An aspartate on a protein surface is comfortable in water, and a binder that covers it has to replace the hydrogen bonds it takes away. This site, on an archaeal AMMECR1 domain-containing protein, poses that problem across helices and loops where acidic side chains lie among prolines, leucines and other nonpolar groups.

The target sequence, possibly a single domain of the protein, is: MEVTILTKPEPYSEPKKMLPDLVRIGRDGLIVSRGPFSGLLLPQVAPECGFDAMDFLSQTCLKAGLPPDAWLDEDTEVQHFEAQIFAEAAPEREVIEKSYADTTCGT

The binder is a nanobody of 113 residues, which starts as: QVQLQESGGGLVQPGGSLRLSCAASGTDLSRSLVGWYRQAPGKERELVASILSSGNTYYAESVEGRFTISRDNVKNTLYLQMNSLKPEDTAMYYCRDALSNSWGQGTQVTVSS

The predicted pose of the binder on its target:
């Protein structure tokens, strides 16, 4: 049994247009929220689905029920976090990431 | 310095087709988040379709299956092929480069029965 623990989400403080340069594919998860709308994607989703940083931001917006460009709006909060996975044996992040990477988008 | 110029709007009967074009300068559409928006009288502007630098596309539920967004990287031009047009598609259509927050002047589409 694997347990996933998320770090405390933190908002980006940089201008919205810089976000594609700041998102670390495979490392960062994203939370997008605006008013009652909220969505979360885990760090492994982007590499599993072949998203670059802009795709990942846009897909997280879609998960929240928002338009794909919503992350550029000042009313939209974008937070980042990391996921840490604890396995029964010694920490084997390489093995755990490989397991998540085998999960294909849309299958 | 980013300039976007829409064309191809007009009057069409229900069920008809139109193709909108958006010629861009001062930006590379293949490296941005670009899309078509529309605004009907008395309504808020809404996203109709977008295409990411990766080539992934998005369509509003109301137009999916009827509209196709595409990009010609040689001409640096964004297109919207609109088929099976309905009166509710009547709006001013705008091209937008989201990263630069640049808008075109708009082109009117009117679908009249």
């Amino acid at each position: 049994m694997e347990v996933t623990i998320l770090t405390k989400p933190e908002p980006y403080s940089e201008p919205k247009k810089m976000l594609p340069d700041l998102v670390r594919i495979g490392r960062d998860g994203l939370i997008v929220s605006r008013g009652p709308f909220s969505g979360l994607l885990l760090p492994q989703v982007a590499p599993e689905c072949g998203f670059d940083a802009m795709d990942f931001l846009s897909q997280t917006c879609l998960k929240a029920g928002l338009p794909p460009d919503a992350w550029l709006d000042e009313d939209t909060e974008v937070q980042h976090f990391e996921a840490q996975i604890f396995a029964e044996a010694a920490p084997e992040r390489e093995v755990i990431e490989k397991s998540y990477a085998d999960t294909t988008c849309g299958t | 310095q980013v300039q976007l110029q829409e064309s191809g709007g007009g009057l069409v009967q229900p069920g008809g087709s139109l193709r909108l074009s958006c010629a861009a300068s001062g930006t590379d559409l293949s490296r941005s988040l670009v899309g078509w928006y529309r605004q009907a009288p008395g309504k808020e502007r809404e996203l109709v379709a977008s295409i990411l630098s990766s080539g992934n596309t998005y369509y509003a539920e109301s137009v999916e299956g009827r509209f196709t967004i595409s990009r010609d990287n040689v001409k640096n031009t964004l297109y919207l092929q609109m088929n099976s047009l309905k009166p509710e598609d009547t709006a001013m259509y705008y091209c937008r480069d989201a990263l630069s927050n640049s808008w075109g002047q708009g082109t009117q589409v009117t679908v009249s029965s």

All structures and binding outcomes here come from computation, not experiment. Numbering runs sequentially along each chain rather than by an antibody scheme.

At the start, binder R96 forms a salt bridge with target D69, which also takes a hydrogen bond from binder Y37 and lies against binder L33. In the binder's CDR2 loop, S54 and N56 hydrogen-bond to target D55, with binder L52 alongside. Binder L47 and Y58 rest on target P68, Y58 also reaches target L62, and binder L99 meets target L72. Each variant is built on, and compared with, the best design so far, called the working design.

## Variant 1: positions 33 and 56

The predicted call for L to S at position 33, with N to Y at position 56, is a loss in binding. In CDR1, the small serine gives up leucine's contact with target D69 and only grazes target M54 and D55. The tyrosine trades a hydrogen bond to target D55 for contact with target L62. The pose shifts, and binder S53 and S54 make new bonds to D55, so neither edit can be blamed alone.

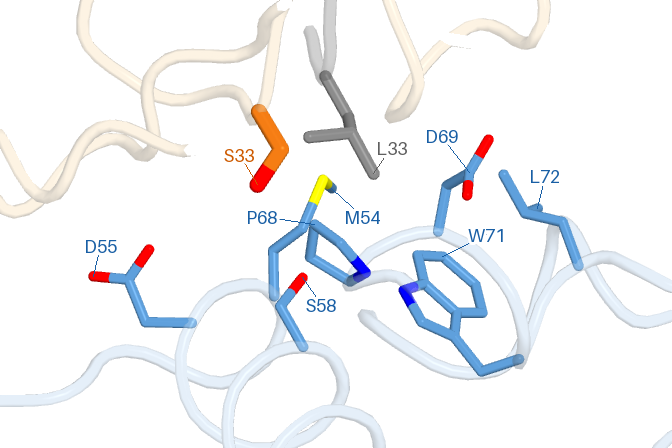
L to S at binder position 33 near target M54, D55 and D69, with the old side chain gray, the new one orange and target residues blue. Throughout, dashed lines are the polar contacts of just the one model drawn; the description keeps to bonds found in a majority of the models.

## Variant 2: positions 52 and 98

With L to Y at position 52 and A to V at position 98, the binder is expected to bind far less tightly. Binder L52 had rested against target D55, while A98, in CDR3, brushed target D69 and L72. Both replacements are larger, so crowding is plausible, but the variant has no reliable pose in which to check.

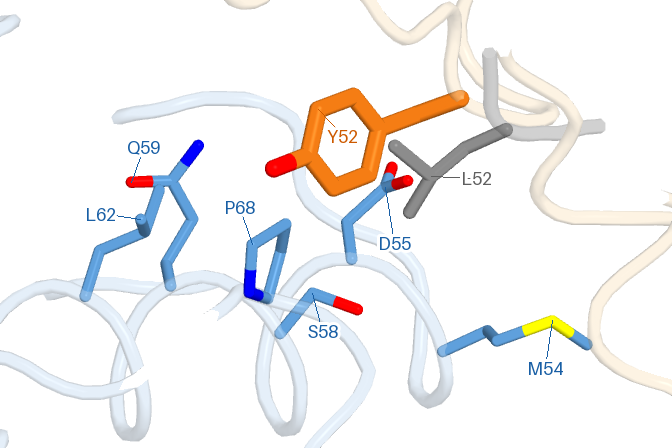
L to Y at binder position 52, with target D55, S58 and Q59.

## Variant 3: position 32

The edit is S to T at position 32, and the prediction is probably a better binder. Either residue only skims target M54 from CDR1, and binder N56 loses its hydrogen bond to target D55, so the contacts do not explain the gain. T32 joins the working design.

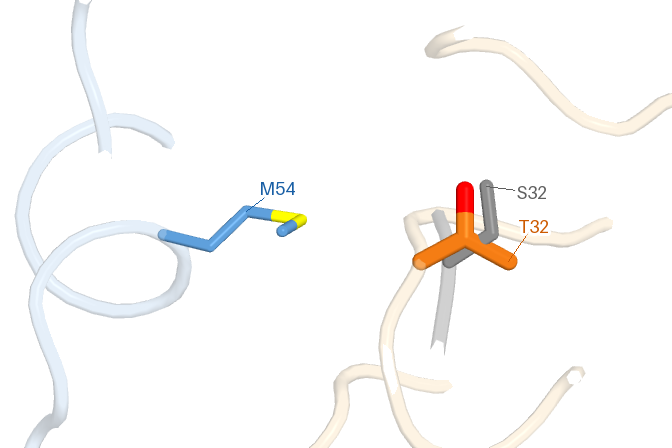
S to T at binder position 32, beside target M54.

## Variant 4: position 96

R to F at position 96 modifies CDR3, and predicted affinity falls. Phenylalanine reaches target L72 but cannot form arginine's salt bridge with target D69. Nonpolar contacts rearrange around target P68, and binder S54 loses its hydrogen bond to target D55. The new packing apparently cannot repay the loss of a charge partner for D69.

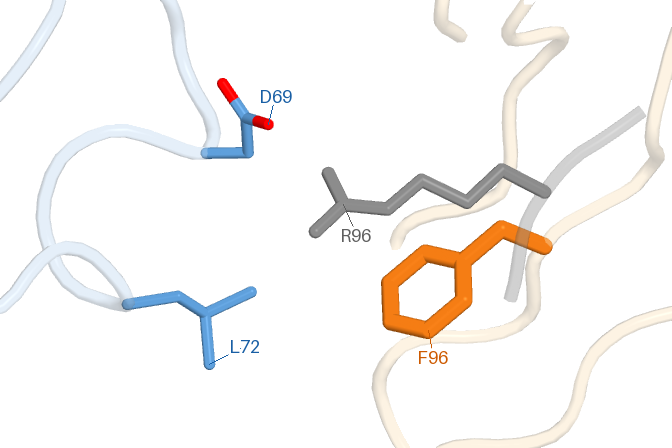
R to F at binder position 96, with target D69 and L72.

## Variant 5: position 52

L to I at position 52 is flagged as probably looser than the working design. Leucine lies against target D55 and S58, whereas isoleucine leaves D55 and touches S58, Q59 and P68. Binder S53 and S54 lose hydrogen bonds to target D52 and D55, respectively. Isoleucine branches closer to the backbone, which may unsettle the polar residues next to it.

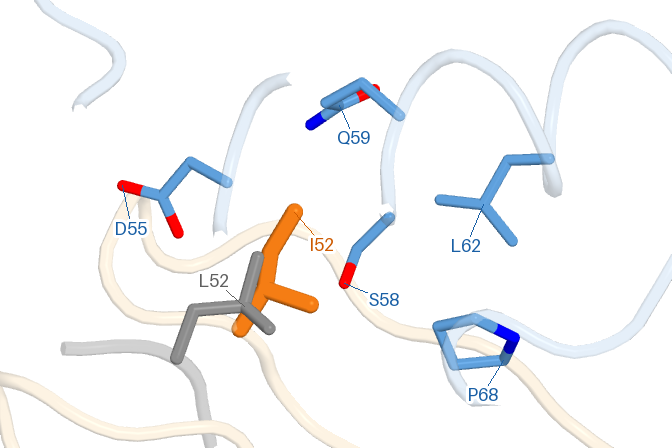
L to I at binder position 52, with target D55, S58, Q59 and P68.

## Variant 6: positions 31 and 50

As a result of R to K at position 31 and S to M at position 50, predicted affinity is gained. Position 31 stays marginal to target M54. Serine 50 scarcely reached target P68, but the longer, flexible methionine settles against both P68 and D69, and binder L99 gains contact with target K17. Filling that space is the likelier cause, though the edits are not tested separately. Both are carried forward.

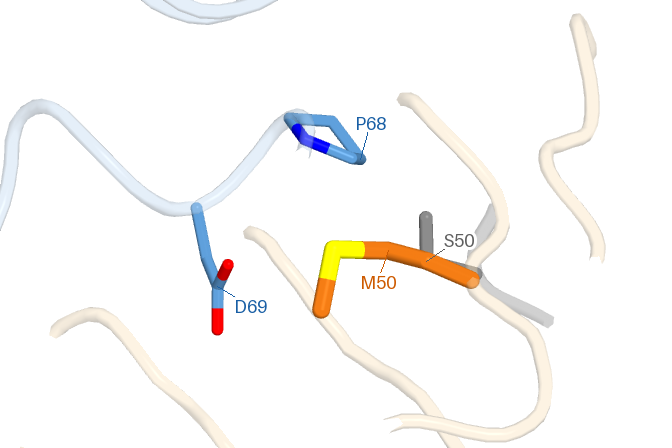
S to M at binder position 50, with target P68 and D69.

## Variant 7: positions 29 and 52

The computed binding call for L to I at position 29, with L to V at position 52, is essentially no change. Neither residue at 29 touches the target steadily. Valine 52 meets target M54 in place of S58. Binder S53 loses its hydrogen bonds to target D55 while binder N56 regains one, so gains and losses may cancel. Neither edit is kept.

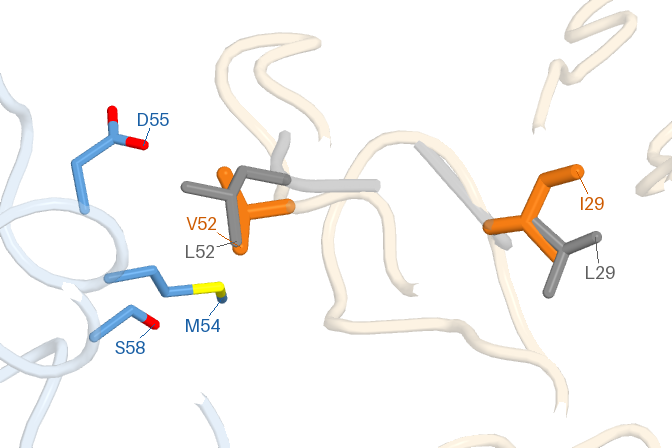
L to V at binder position 52 and L to I at position 29, with the old binder laid onto the new pose near target M54, D55 and S58.

## Variant 8: positions 53 and 54

With S to Y at position 53 and S to H at position 54, the binder is expected to bind less tightly. Both serines had bonded to target D55 through side chain and backbone, and S53 also to target D52. Now the tyrosine lies against target G50, F51 and D55, and the histidine hardly reaches G50. Ring contacts seem a poor substitute for hydrogen bonds to these carboxylates.

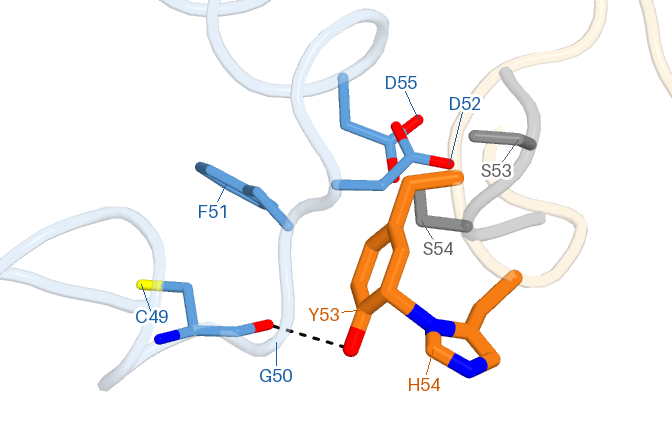
S to Y at binder position 53 and S to H at position 54, with target G50, F51, D52 and D55.

## Variant 9: positions 53 and 58

The edits are S to F at position 53 and Y to K at position 58, and the prediction is probably a much worse binder. No dependable pose emerges. Phenylalanine lacks the hydroxyl that binder S53 offered target D52 and D55, and lysine replaces the ring that covered target L62 and P68 with a charged chain. Either could be responsible.

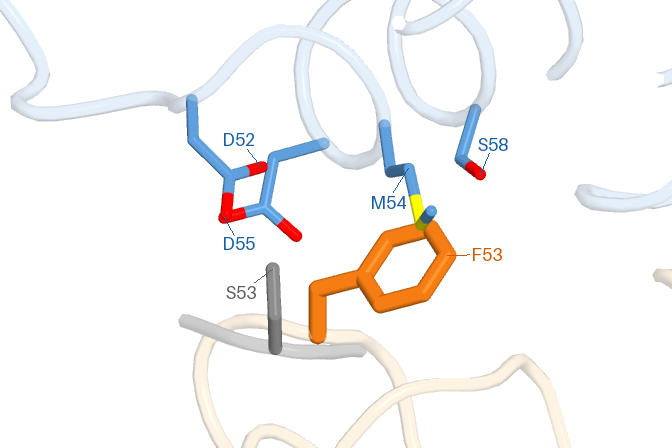
S to F at binder position 53, with target D52, M54 and D55.

## Variant 10: position 52

L to M at position 52 modifies CDR2, and predicted affinity holds about steady. Methionine touches target S58 just as leucine does. The two are similar in size and neither branches next to the backbone, which may be why they can trade places. The working design keeps leucine.

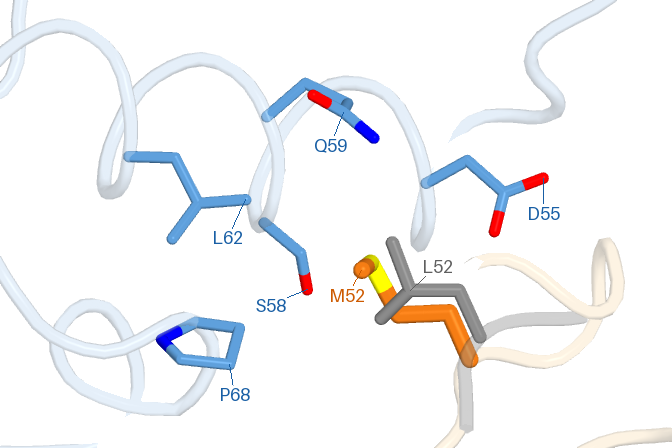
L to M at binder position 52, with target D55, S58 and Q59.

## Variant 11: positions 33 and 52

L to V at position 33, with L to G at position 52, is flagged as probably far looser than the working design. Binder L33 had lain against target D69 and W71, and binder L52 against target S58. Shrinking both plausibly hollows out the interface, but the variant cannot be placed with confidence, and the effects cannot be separated.

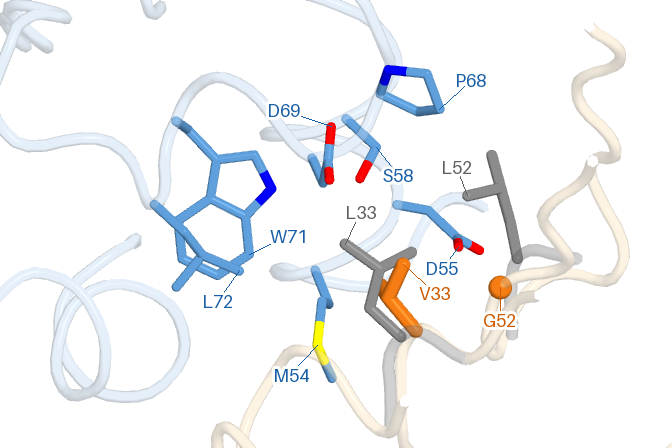
L to V at binder position 33 and L to G at position 52, with the variant laid onto the earlier design's pose near target S58, D69 and W71.

## Variant 12: positions 53 and 98

As a result of S to Y at position 53 and A to R at position 98, predicted affinity is lost. The tyrosine exchanges serine's hydrogen bonds for contact with target D52 and M54. Where alanine just brushed target L72, arginine forms salt bridges with target D69 and D73 and bonds to the D69 backbone. However, binder R96 loses its own bridge to D69, so the new arginine may partly be displacing the old. Binder S54 also loses its backbone bond to target D55.

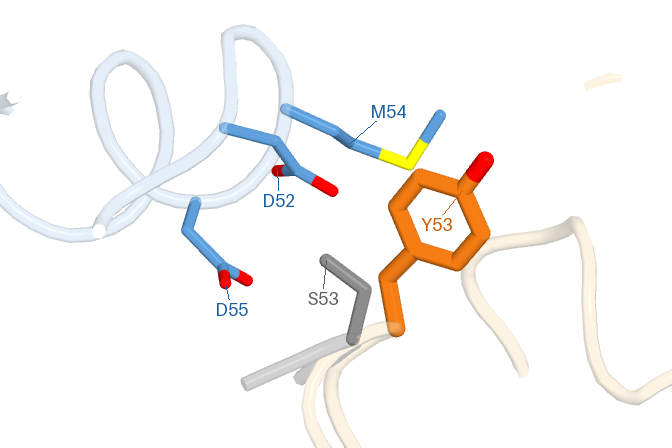
S to Y at binder position 53, with target D52, M54 and D55.

## Variant 13: position 53

The predicted call for S to Y at position 53, now alone, is a loss in binding. The ring again rests on target D52 and M54 without serine's hydrogen bonds to D52 and D55, and binder L99 leaves target K17. Tyrosine's hydroxyl probably sits too far out to do serine's job. This edit suffices for a loss, so variants 8 and 12 say little about their other edits.

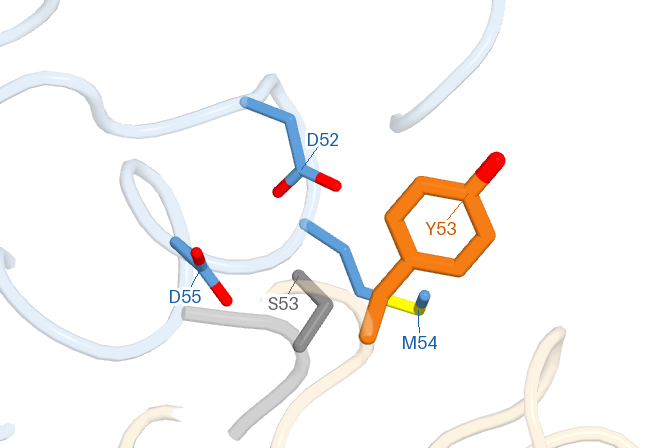
S to Y alone at binder position 53, with target D52, M54 and D55.

## Variant 14: position 53

With S to H at position 53, the binder is expected to bind about as tightly. Like tyrosine, histidine lies against target D52 and M54, but it preserves the hydrogen bond to D52 and the backbone bond to target D55. A ring therefore seems tolerable here if those bonds survive. Serine stays in the working design.

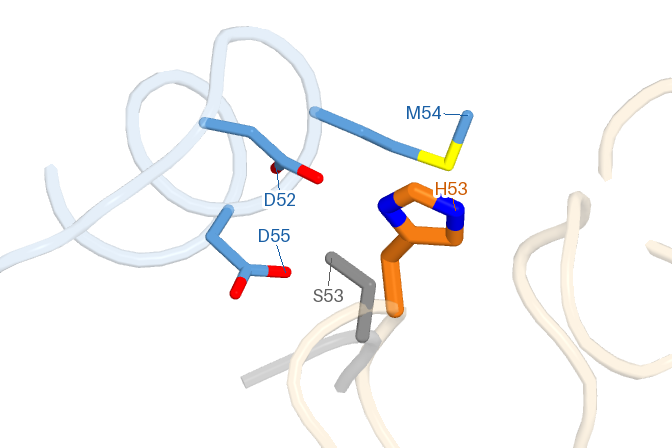
S to H at binder position 53, with target D52, M54 and D55.

## Variant 15: position 54

The edit is S to R at position 54, and the prediction is probably a better binder. Serine's side-chain bond to target D55 goes, but the backbone bond remains, and arginine lies along target D52 and D55. Binder L52 also regains contact with D55. No salt bridge appears, so the benefit may come from added contact or a general attraction to the acidic patch. R54 is carried forward.

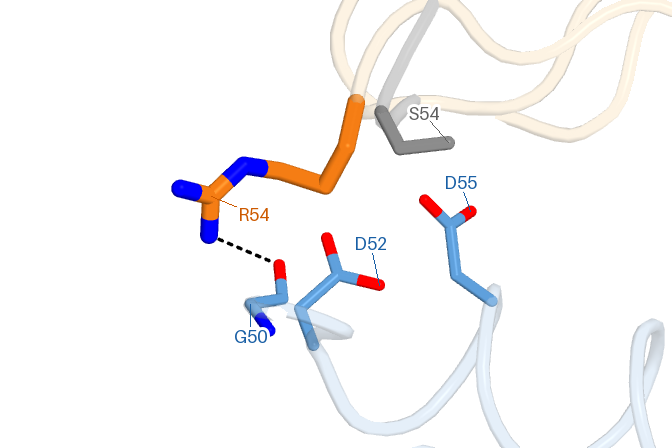
S to R at binder position 54, with target G50, D52 and D55.

## Variant 16: position 52

L to V at position 52 shortens a CDR2 side chain, and predicted affinity falls. Leucine spans target D55 and S58, while valine reaches only D55, which suggests it is too short. The same edit was roughly neutral in variant 7, with a partner edit and a different residue at 54, so its cost appears to depend on context.

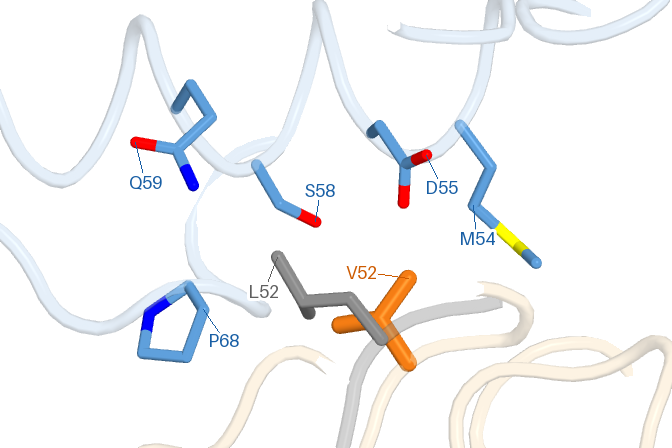
L to V at binder position 52, with target M54, D55 and S58.

## Variant 17: positions 54 and 56

R to N at position 54, with N to Y at position 56, is flagged as probably tighter than the working design. Asparagine 54 leaves target D52 but keeps the backbone bond and contact with target D55. At 56, a residue that only skimmed target F51 and Q59 becomes a ring resting on target L62, a plausible nonpolar gain, although binder L47 leaves target P68. Both edits are kept. Y56 also appeared in variant 1, but there with a shifted pose and without L33.

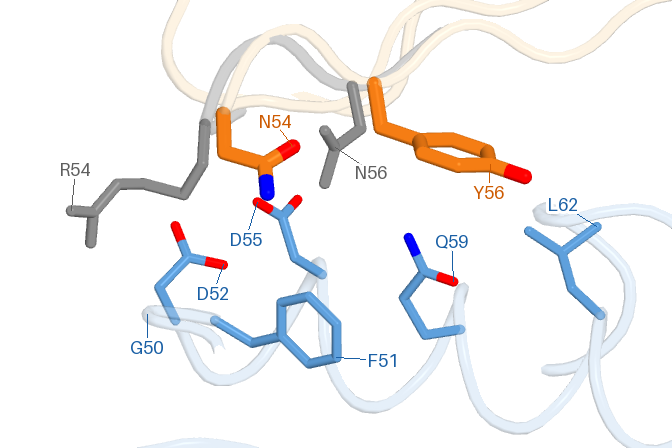
R to N at binder position 54 and N to Y at position 56, with target D52, D55, Q59 and L62.

## Variant 18: position 56

As a result of Y to L at position 56, predicted affinity is lost. Leucine misses target L62 and merely brushes target F51 and Q59, much as asparagine did. Being nonpolar is apparently not enough, and this single edit supports the idea that tyrosine contributes through its reach.

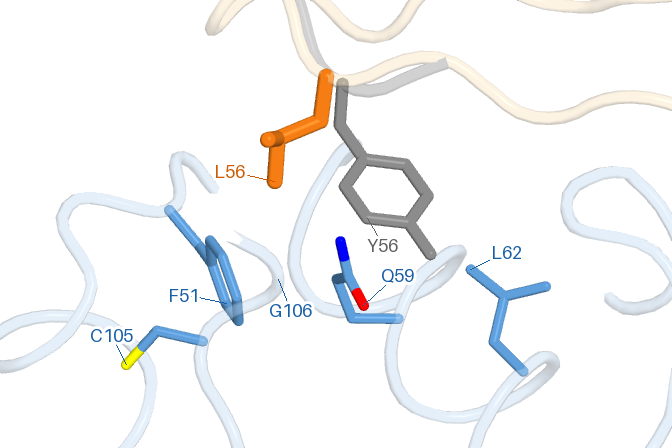
Y to L at binder position 56, with target F51, Q59 and L62.

## Variant 19: positions 54 and 96

The predicted call for N to Y at position 54, with R to H at position 96, is a large loss in binding. Tyrosine contacts target F51, D55 and Q59 and hydrogen-bonds to Q59, but the backbone bond to D55 disappears. Histidine, shorter than arginine and mostly uncharged, makes no steady contact, so the salt bridge to target D69 goes too. Weakening both aspartate anchors may explain the size of the loss, though neither edit is isolated.

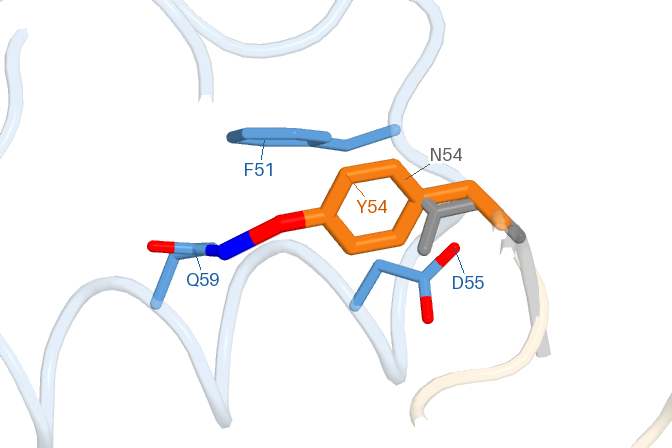
N to Y at binder position 54, with target F51, D55 and Q59.

## What the target asks of a binder

The best design overall is variant 17, which differs from the start at K31, T32, M50, N54 and Y56. It is predicted to bind far better than the starting design, with a confidently modelled interface.

Its sequence is: QVQLQESGGGLVQPGGSLRLSCAASGTDLSKTLVGWYRQAPGKERELVAMILSNGYTYYAESVEGRFTISRDNVKNTLYLQMNSLKPEDTAMYYCRDALSNSWGQGTQVTVSS

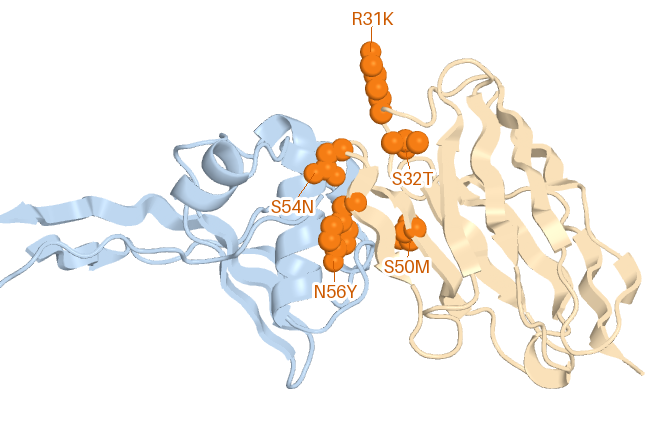
The whole final complex, with the target pale blue, the binder pale orange and the side chains that differ from the start as orange spheres.

The predictions favor polar partners for the target's aspartates. Target D69 is served by the charge of binder R96 and the hydroxyl of binder Y37. Target D52 and D55 suit a compact hydrogen-bonding residue at binder position 53, serine or histidine. At binder position 54, the backbone bond to D55 is common to serine, arginine and asparagine, and seems to matter more than charge.

Around these anchors, the predictions favor nonpolar side chains with enough reach. Binder L33 covers target D69 and W71, and binder M50 covers target P68 and D69. Leucine or methionine at binder position 52 meets target S58. Binder Y56 and Y58 rest on target L62, with Y58 extending to P68, while binder L99 touches target K17. Threonine is preferred to serine at binder position 32, for reasons the contacts do not reveal.

The predictions argue against giving up R96, placing tyrosine at 53, swapping Y56 for leucine, or using isoleucine or valine at 52. They also caution against shrinking L33, replacing Y58 or putting a ring at 54, though those edits are seen only in pairs. Across these variants, added contact rarely makes up for an aspartate losing its salt bridge or backbone hydrogen bond.